# Side-chain replacements in a minibinder against a YceI-like domain

A binder at this site had to accommodate two kinds of chemistry side by side: exposed aromatic and aliphatic groups, which are usually best buried, and basic side chains, which need water or a polar partner. The site lay on a short helix and neighbouring loops and strands of the lipid/polyisoprenoid-binding YceI-like domain-containing protein from Aureitalea marina. All structures and changes in binding described here were computed, and none was checked by experiment.

Target sequence: MSFVFLDGDVEGSISGFVFNGRIDTNDLTLSEIKGSVETKSLDTNNWLRSRHLRSKKYFAVKDYPRLQFVGESIERGIHGYTLTGQLTIKGITNEVSLDLRQEVDELTVSGMINTQDFDIDIHDEVDRNRVKFTVVLPLTGN

Starting binder, 74 residues: DAVQRYKNKFLGFLESFLGRPLSQRLKDQISGRMSRVVNGDSQDDYDALMAFLKANVDSSPRFTKELDHFILFN

Structure prediction before any mutation:
């Protein structure tokens, strides 16, 4: 998983991705999408910042080892698919609506969150805590 | 190297916050602890660095807030 913290354009990643579900390549709306990533792998290309973000004040990776998503529905729209489900970060669960795009060899899941919705306060100001993220799933079984 | 440049920037932040230079001994201690954080696998070295700064540099809430901001955005 890759991400960008929009206030300051800080790029990062979280690895240890586990996919748990089924993808119907003939009808994506019938798919079951569940996944998680390992929060201790959080990396912002700055060793002190990454350690700081893993601490109890932020992602608290010792207490919350995985970021988890459980998909509930997939709906086809004008510009692609909307994946709605439950996102859990730092033990806090919120509903999110994500963009789902199918390519020939891959499935791309992308969305935006506010870290304050998960008790992670980077800035005091609500509008300054937005993160854009992307997960790419390979579809080739060959 | 990039690690040494970041250490120098961090030490400069501490001196700017205090409005005075740090002793060379204290700079060496902080730099050594930062090297343990760079090279370690455990969050314990990070926690030890933060505790050391609180005990030997500044323990105020204002320092903590400015330190958090520096680390997050520099």
């Amino acid at each position: 998983m890759s991400f960008v913290f929009l206030d300051g354009d800080v790029e990062g990643s979280i690895s240890g991705f586990v996919f748990n579900g089924r993808i119907d390549t003939n009808d994506l709306t019938l798919s079951e999408i569940k996944g998680s990533v390992e929060t201790k792998s959080l990396d912002t290309n700055n060793w002190l910042r990454s350690r700081h973000l893993r601490s109890k004040k932020y992602f608290a990776v010792k207490d919350y080892p995985r970021l988890q998503f459980v998909g509930e529905s997939i709906e086809r729209g004008i510009h692609g698919y909307t994946l709605t489900g439950q996102l859990t970060i730092k033990g806090i669960t919120n509903e999110v609506s994500l963009d789902l795009r199918q390519e020939v060899d891959e499935l791309t899941v992308s969305g935006m969150i506010n870290t304050q919705d998960f008790d992670i306060d980077i800035h005091d100001e609500v509008d300054r805590n937005r993160v854009k993220f992307t997960v790419v799933l390979p579809l080739t079984g060959n | 190297d990039a690690v040494q440049r970041y250490k120098n920037k961090f030490l400069g932040f501490l001196e700017s916050f205090l409005g005075r230079p740090l002793s060379q001994r204290l700079k060496d201690q902080i730099s050594g602890r930062m090297s343990r954080v760079v090279n370690g696998d455990s969050q314990d070295d990070y926690d030890a660095l933060m505790a050391f700064l609180k005990a030997n540099v500044d323990s105020s809430p204002r320092f903590t807030k400015e330190l958090d901001h520096f680390i997050l955005f520099n």

Binder Tyr6, Phe10, Met34, Val37 and Val38, on helices 1 and 2, gathered around target Trp47 and Leu48. Helix 3 and the preceding loop faced target Arg51, His52 and Lys62, while helix 4 ran past His52 towards Phe5, Ile122 and His123. Each step made one replacement in the reference, meaning the best design up to that point.

## 1. Y46H

Binder Tyr46, in helix 3, lay against target Leu48, Arg51 and His52 and hydrogen-bonded to His52. With histidine in its place, predicted binding was improved, and the variant became the reference. His46 kept all these contacts, and binder Phe73 gained one with target Val10. The smaller ring may have fitted more easily while still offering a flat face and a polar group.

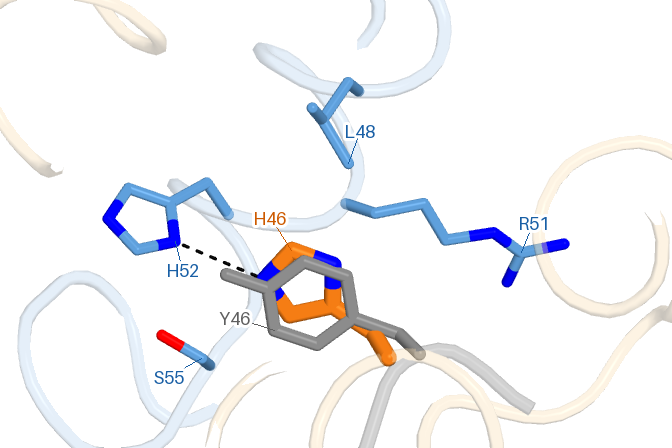
Y46H with target Leu48, Arg51, His52 and Ser55, showing the old side chain in gray, the new one in orange and target residues in blue. Throughout, dashed lines are the polar contacts of just the one model drawn; the text counts only contacts that most of the models share.

## 2. G40S

Gly40, in the binder loop before helix 3, formed a backbone hydrogen bond to target Arg51. Serine left predicted binding essentially unchanged and was not adopted. The bond persisted, as might be expected of an interaction that used no binder side chain.

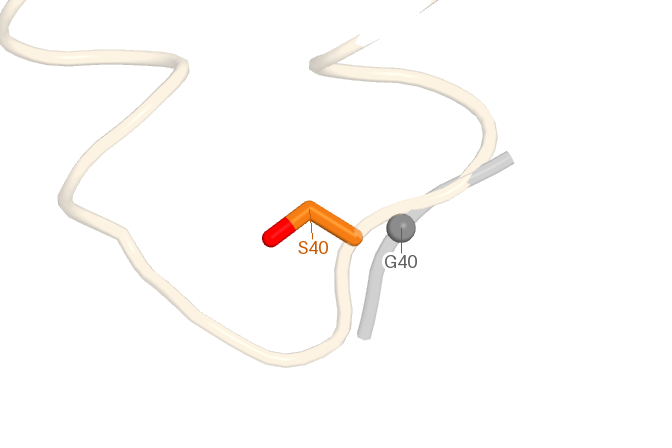
G40S, with no target residue near enough to be drawn.

## 3. I71L

From helix 4, binder Ile71 rested on target Leu48 and His52. Predicted affinity fell sharply with its isomer leucine, and the reference was kept. Leu71 reached the same partners, but binder Tyr6 lost contact with target Trp47, and binder Phe10 with target Leu48. Isoleucine's particular shape probably helped the surrounding nonpolar groups fit together.

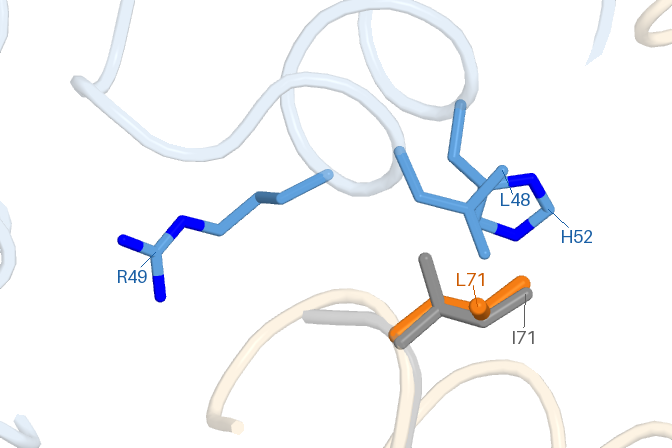
I71L with target Leu48, Arg49 and His52.

## 4. L49P

Binder Leu49, in helix 3, only grazed target Leu48. The proline variant ranked far lower and was discarded. It could not be placed reliably on the target, so its contacts were unknown. Proline lacks a backbone amide hydrogen and may have disrupted the helix carrying binder His46.

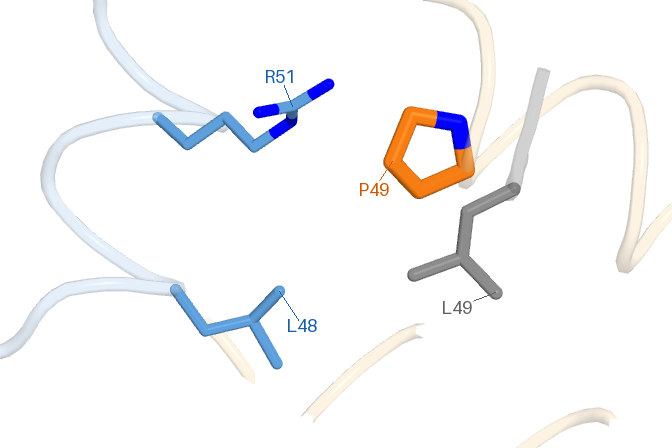
L49P with target Leu48 and Arg51.

## 5. V38R

Val38, in binder helix 2, touched target Trp47. Predicted affinity rose with arginine, making Y46H+V38R the reference. Arg38 also lay against Trp47 and acquired no other partner, so the contacts alone did not explain the gain. Arginine can cover an indole ring with its long chain and form a cation–π interaction, either of which might have contributed.

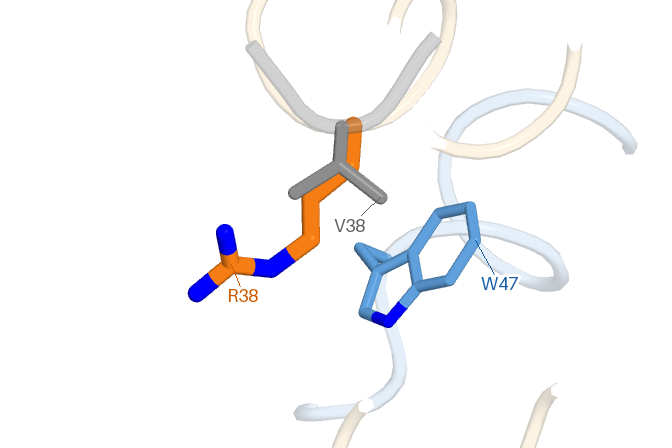
V38R with target Trp47.

## 6. F73Q

At the end of helix 4, binder Phe73 met target Phe5, Val10, Ile122 and His123. Glutamine reduced predicted binding and was not retained. Gln73 made only a hydrogen bond to His123, although binder Ile71 now touched target Arg49 and binder Asn74 formed a backbone hydrogen bond with target Asn46. These additions apparently did not compensate for removing the ring from a largely nonpolar patch.

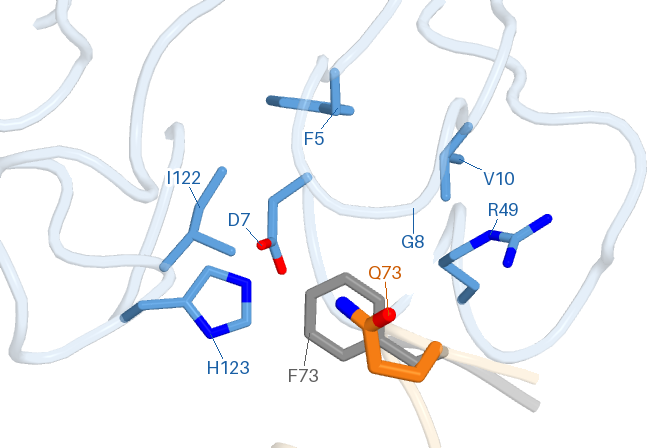
F73Q with target residues including Phe5, Val10, Ile122 and His123.

## 7. H46V

In the current reference, binder His46 contacted target Arg51 and His52 and hydrogen-bonded to the latter. Predicted binding was greatly reduced by valine, so histidine stayed. Val46 reached only Arg51, and binder Gln43 lost a hydrogen bond to that arginine. Binder Ser42 gained a backbone hydrogen bond to Arg51, and binder Met50 moved against His52. The position seemed to need a ring able to hydrogen-bond to His52, which tyrosine and histidine both supplied.

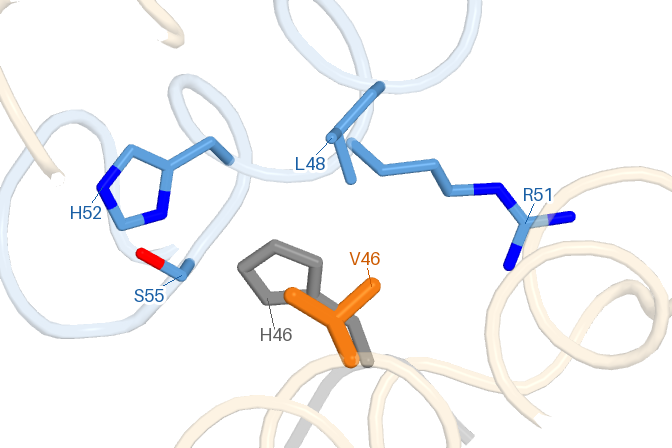
H46V with target Leu48, Arg51, His52 and Ser55.

## 8. M50W

Binder Met50, in helix 3, made only marginal contact with target His52. The tryptophan variant ranked lower and was set aside. Trp50 did settle against His52, but binder Phe73 lost target Val10. The bulky ring may have shifted the binder enough to loosen the fit elsewhere.

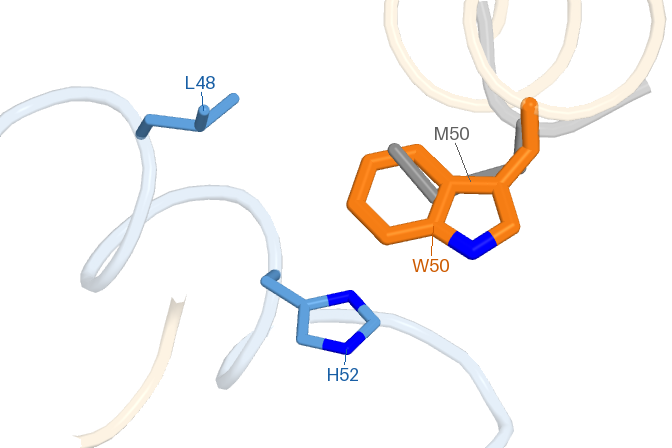
M50W with target Leu48 and His52.

## 9. D44W

Asp44, in binder helix 3, formed a salt bridge with target Lys62. Predicted affinity stayed about level with tryptophan, and the reference stood. Trp44 found no persistent partner on the target. The bridge evidently contributed little, perhaps because water competed for both charges.

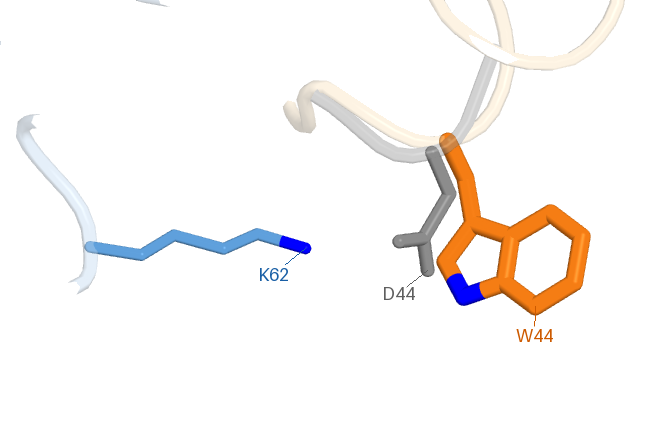
D44W with target Lys62.

## 10. I71P

Binder Ile71, which leaned on target Leu48 and His52, was replaced by proline. Predicted affinity fell steeply, and the replacement was dropped. Pro71 kept both partners, but its binder neighbours Leu72 and Phe73 lost target Ile122 and Phe5, respectively. Binder Asp68 now lay against His52 and bonded to it through the backbone instead of the side chain, while binder Val37 gained a backbone hydrogen bond to target Arg51. Proline probably distorted the end of helix 4; as with leucine, the losses appeared at other positions.

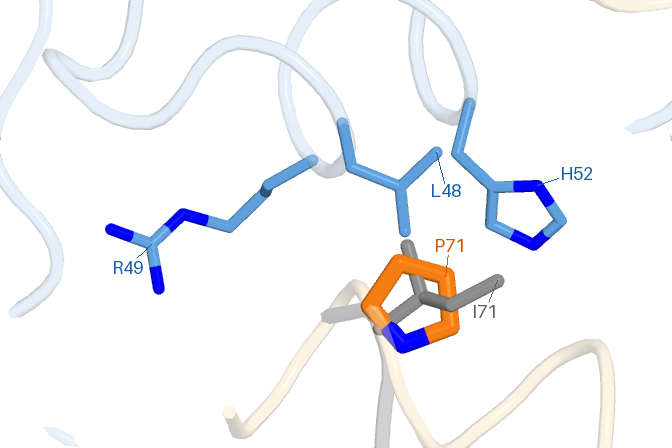
I71P with target Leu48, Arg49 and His52.

## 11. F73L

Leucine replaced binder Phe73, whose ring spanned target Phe5, Val10, Ile122 and His123. This variant ranked below the reference and was not carried forward. Leu73 touched only His123, and the contacts that binder Ile71 and Asn74 had gained with F73Q reappeared. Since polar and aliphatic substitutes lost the same partners, the ring's size and shape probably mattered beyond hydrophobicity alone.

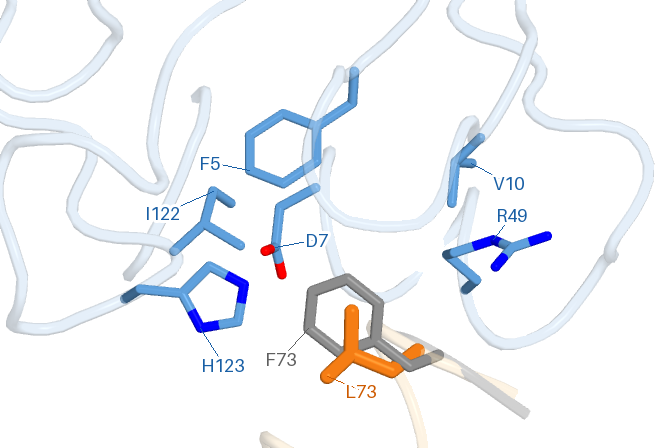
F73L with target residues including Phe5, Val10, Ile122 and His123.

## 12. D68T

Binder Asp68, in helix 4, hydrogen-bonded to target His52 and formed a salt bridge with target Lys57. Threonine greatly reduced predicted binding and was rejected. Thr68 merely brushed target His52 and Tyr58. The loss of both polar interactions was the likely cause.

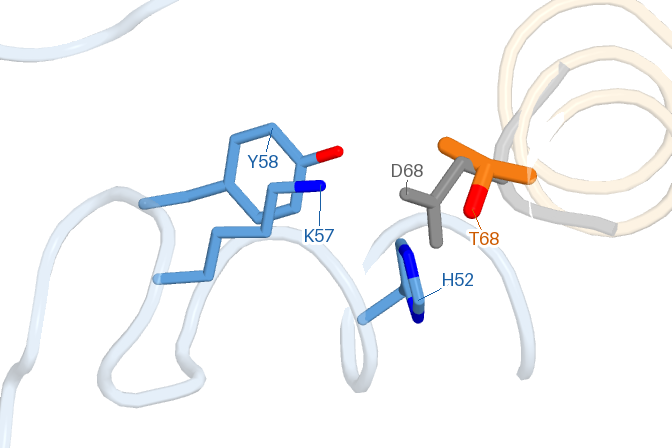
D68T with target His52, Lys57 and Tyr58.

## 13. F10K

Phe10, in binder helix 1, sat against target Leu48. With lysine there, the design ranked much lower, and phenylalanine was kept. No dependable model of the complex emerged. Introducing a charge into this nonpolar cluster may have disturbed the interface, the binder's own core, or both.

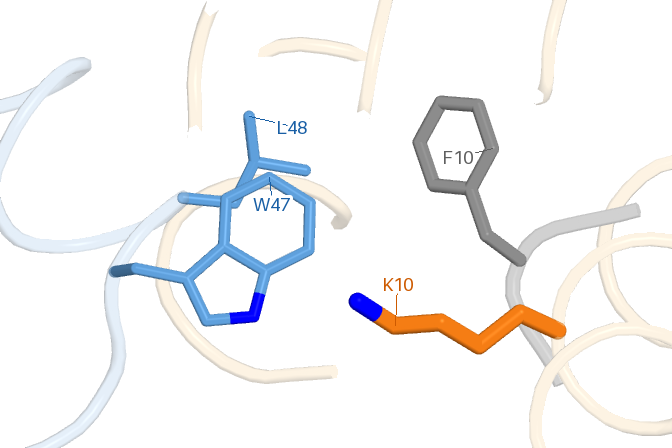
F10K, with the variant overlaid on the earlier design's pose, beside target Trp47 and Leu48.

## 14. Q43R

From helix 3, binder Gln43 hydrogen-bonded to both the backbone and side chain of target Arg51, and touched target Arg54 and Lys62. Predicted affinity fell with arginine, leaving the reference in place. Arg43 retained only the Lys62 contact. Unlike glutamine, its side chain could not accept a hydrogen bond, and it was probably repelled by these basic neighbours.

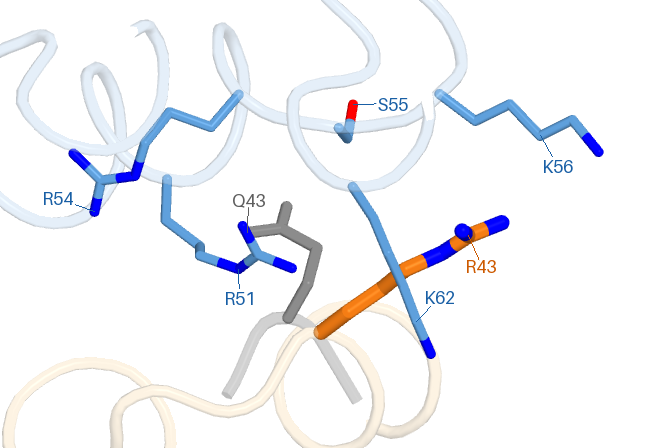
Q43R with target residues including Arg51, Arg54 and Lys62.

## 15. D68S

Serine replaced binder Asp68, the link between target His52 and Lys57. Predicted binding was reduced, though less than with threonine, and aspartate remained. Ser68 touched His52 and hydrogen-bonded to both residues, but the salt bridge was gone, and binder Gln43 lost a hydrogen bond to target Arg51. A neutral hydroxyl seemed only a partial substitute for the carboxylate.

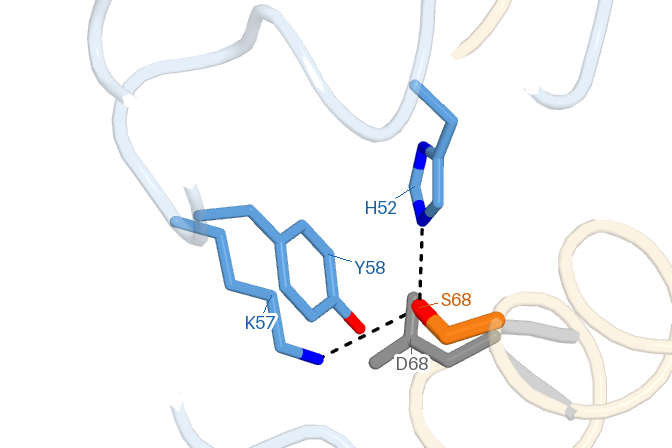
D68S with target His52, Lys57 and Tyr58.

## 16. D44M

Binder Asp44, paired with target Lys62, was replaced by methionine. Predicted binding was about the same, and the replacement was not taken up. Like tryptophan, Met44 made no lasting target contact, which supported the inference that this salt bridge was dispensable.

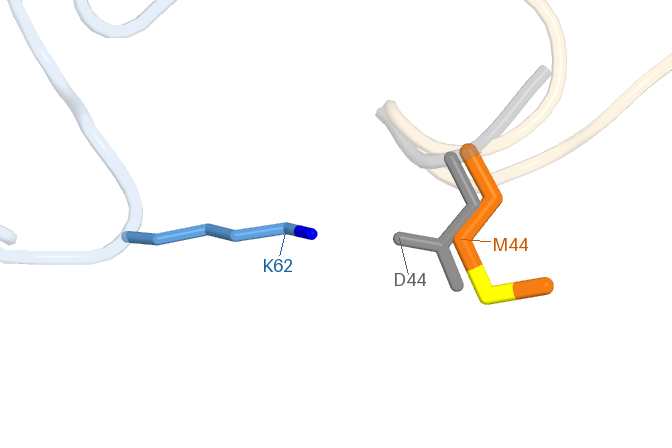
D44M with target Lys62.

## 17. D68E

Glutamate lengthened binder Asp68, the partner of target His52 and Lys57, by one methylene group. The variant ranked lower and was not kept. Glu68 touched both residues and preserved the salt bridge, but the hydrogen bond to His52 disappeared, as did the contact between binder Phe73 and target Val10. Taken together, the variants here suggested that both charge and reach mattered, since only aspartate combined the two polar interactions.

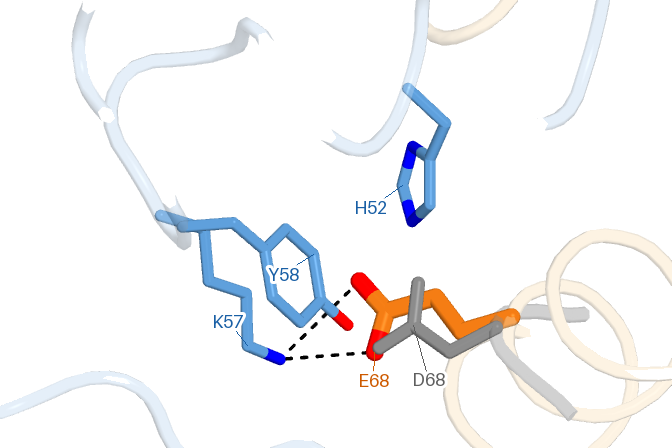
D68E with target His52, Lys57 and Tyr58.

## The resulting design

The best design was Y46H+V38R. It ranked far higher than the starting binder, and its interface was modelled with confidence.

Final binder sequence: DAVQRYKNKFLGFLESFLGRPLSQRLKDQISGRMSRVRNGDSQDDHDALMAFLKANVDSSPRFTKELDHFILFN

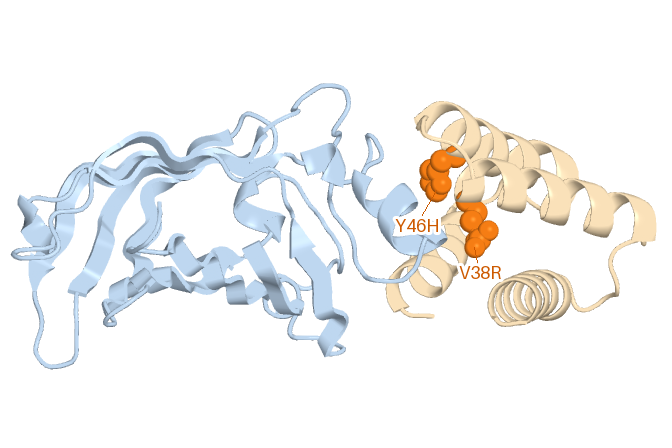
The whole final complex, with the target in pale blue, the binder in pale orange and the side chains that differ from the start as orange spheres.

## What the predictions favored

Around target Trp47 and Leu48, the predictions favored a close-fitting nonpolar cluster, including Phe at binder position 10 and Ile at 71, with Arg preferred to Val at 38. Target His52 was best served by a hydrogen-bonding ring at binder position 46, His ahead of Tyr, and by Asp at 68, which also paired with target Lys57. Neutral Gln at binder position 43 suited target Arg51, and aromatic Phe at 73 suited the patch around target Phe5 and Ile122. Binder Tyr6, Met34, Val37, Lys65 and Leu72 also contacted the target but were not varied.

Binder position 40 tolerated serine and position 44 tolerated nonpolar side chains, without predicted gain. The predictions disfavored proline at helical positions 49 and 71, positive charge at 10 or 43, extra bulk at 50, and loss of the ring at 46 or 73. Even the conservative replacements I71L and D68E lowered predicted affinity, suggesting that this site was sensitive to side-chain shape as well as chemical class.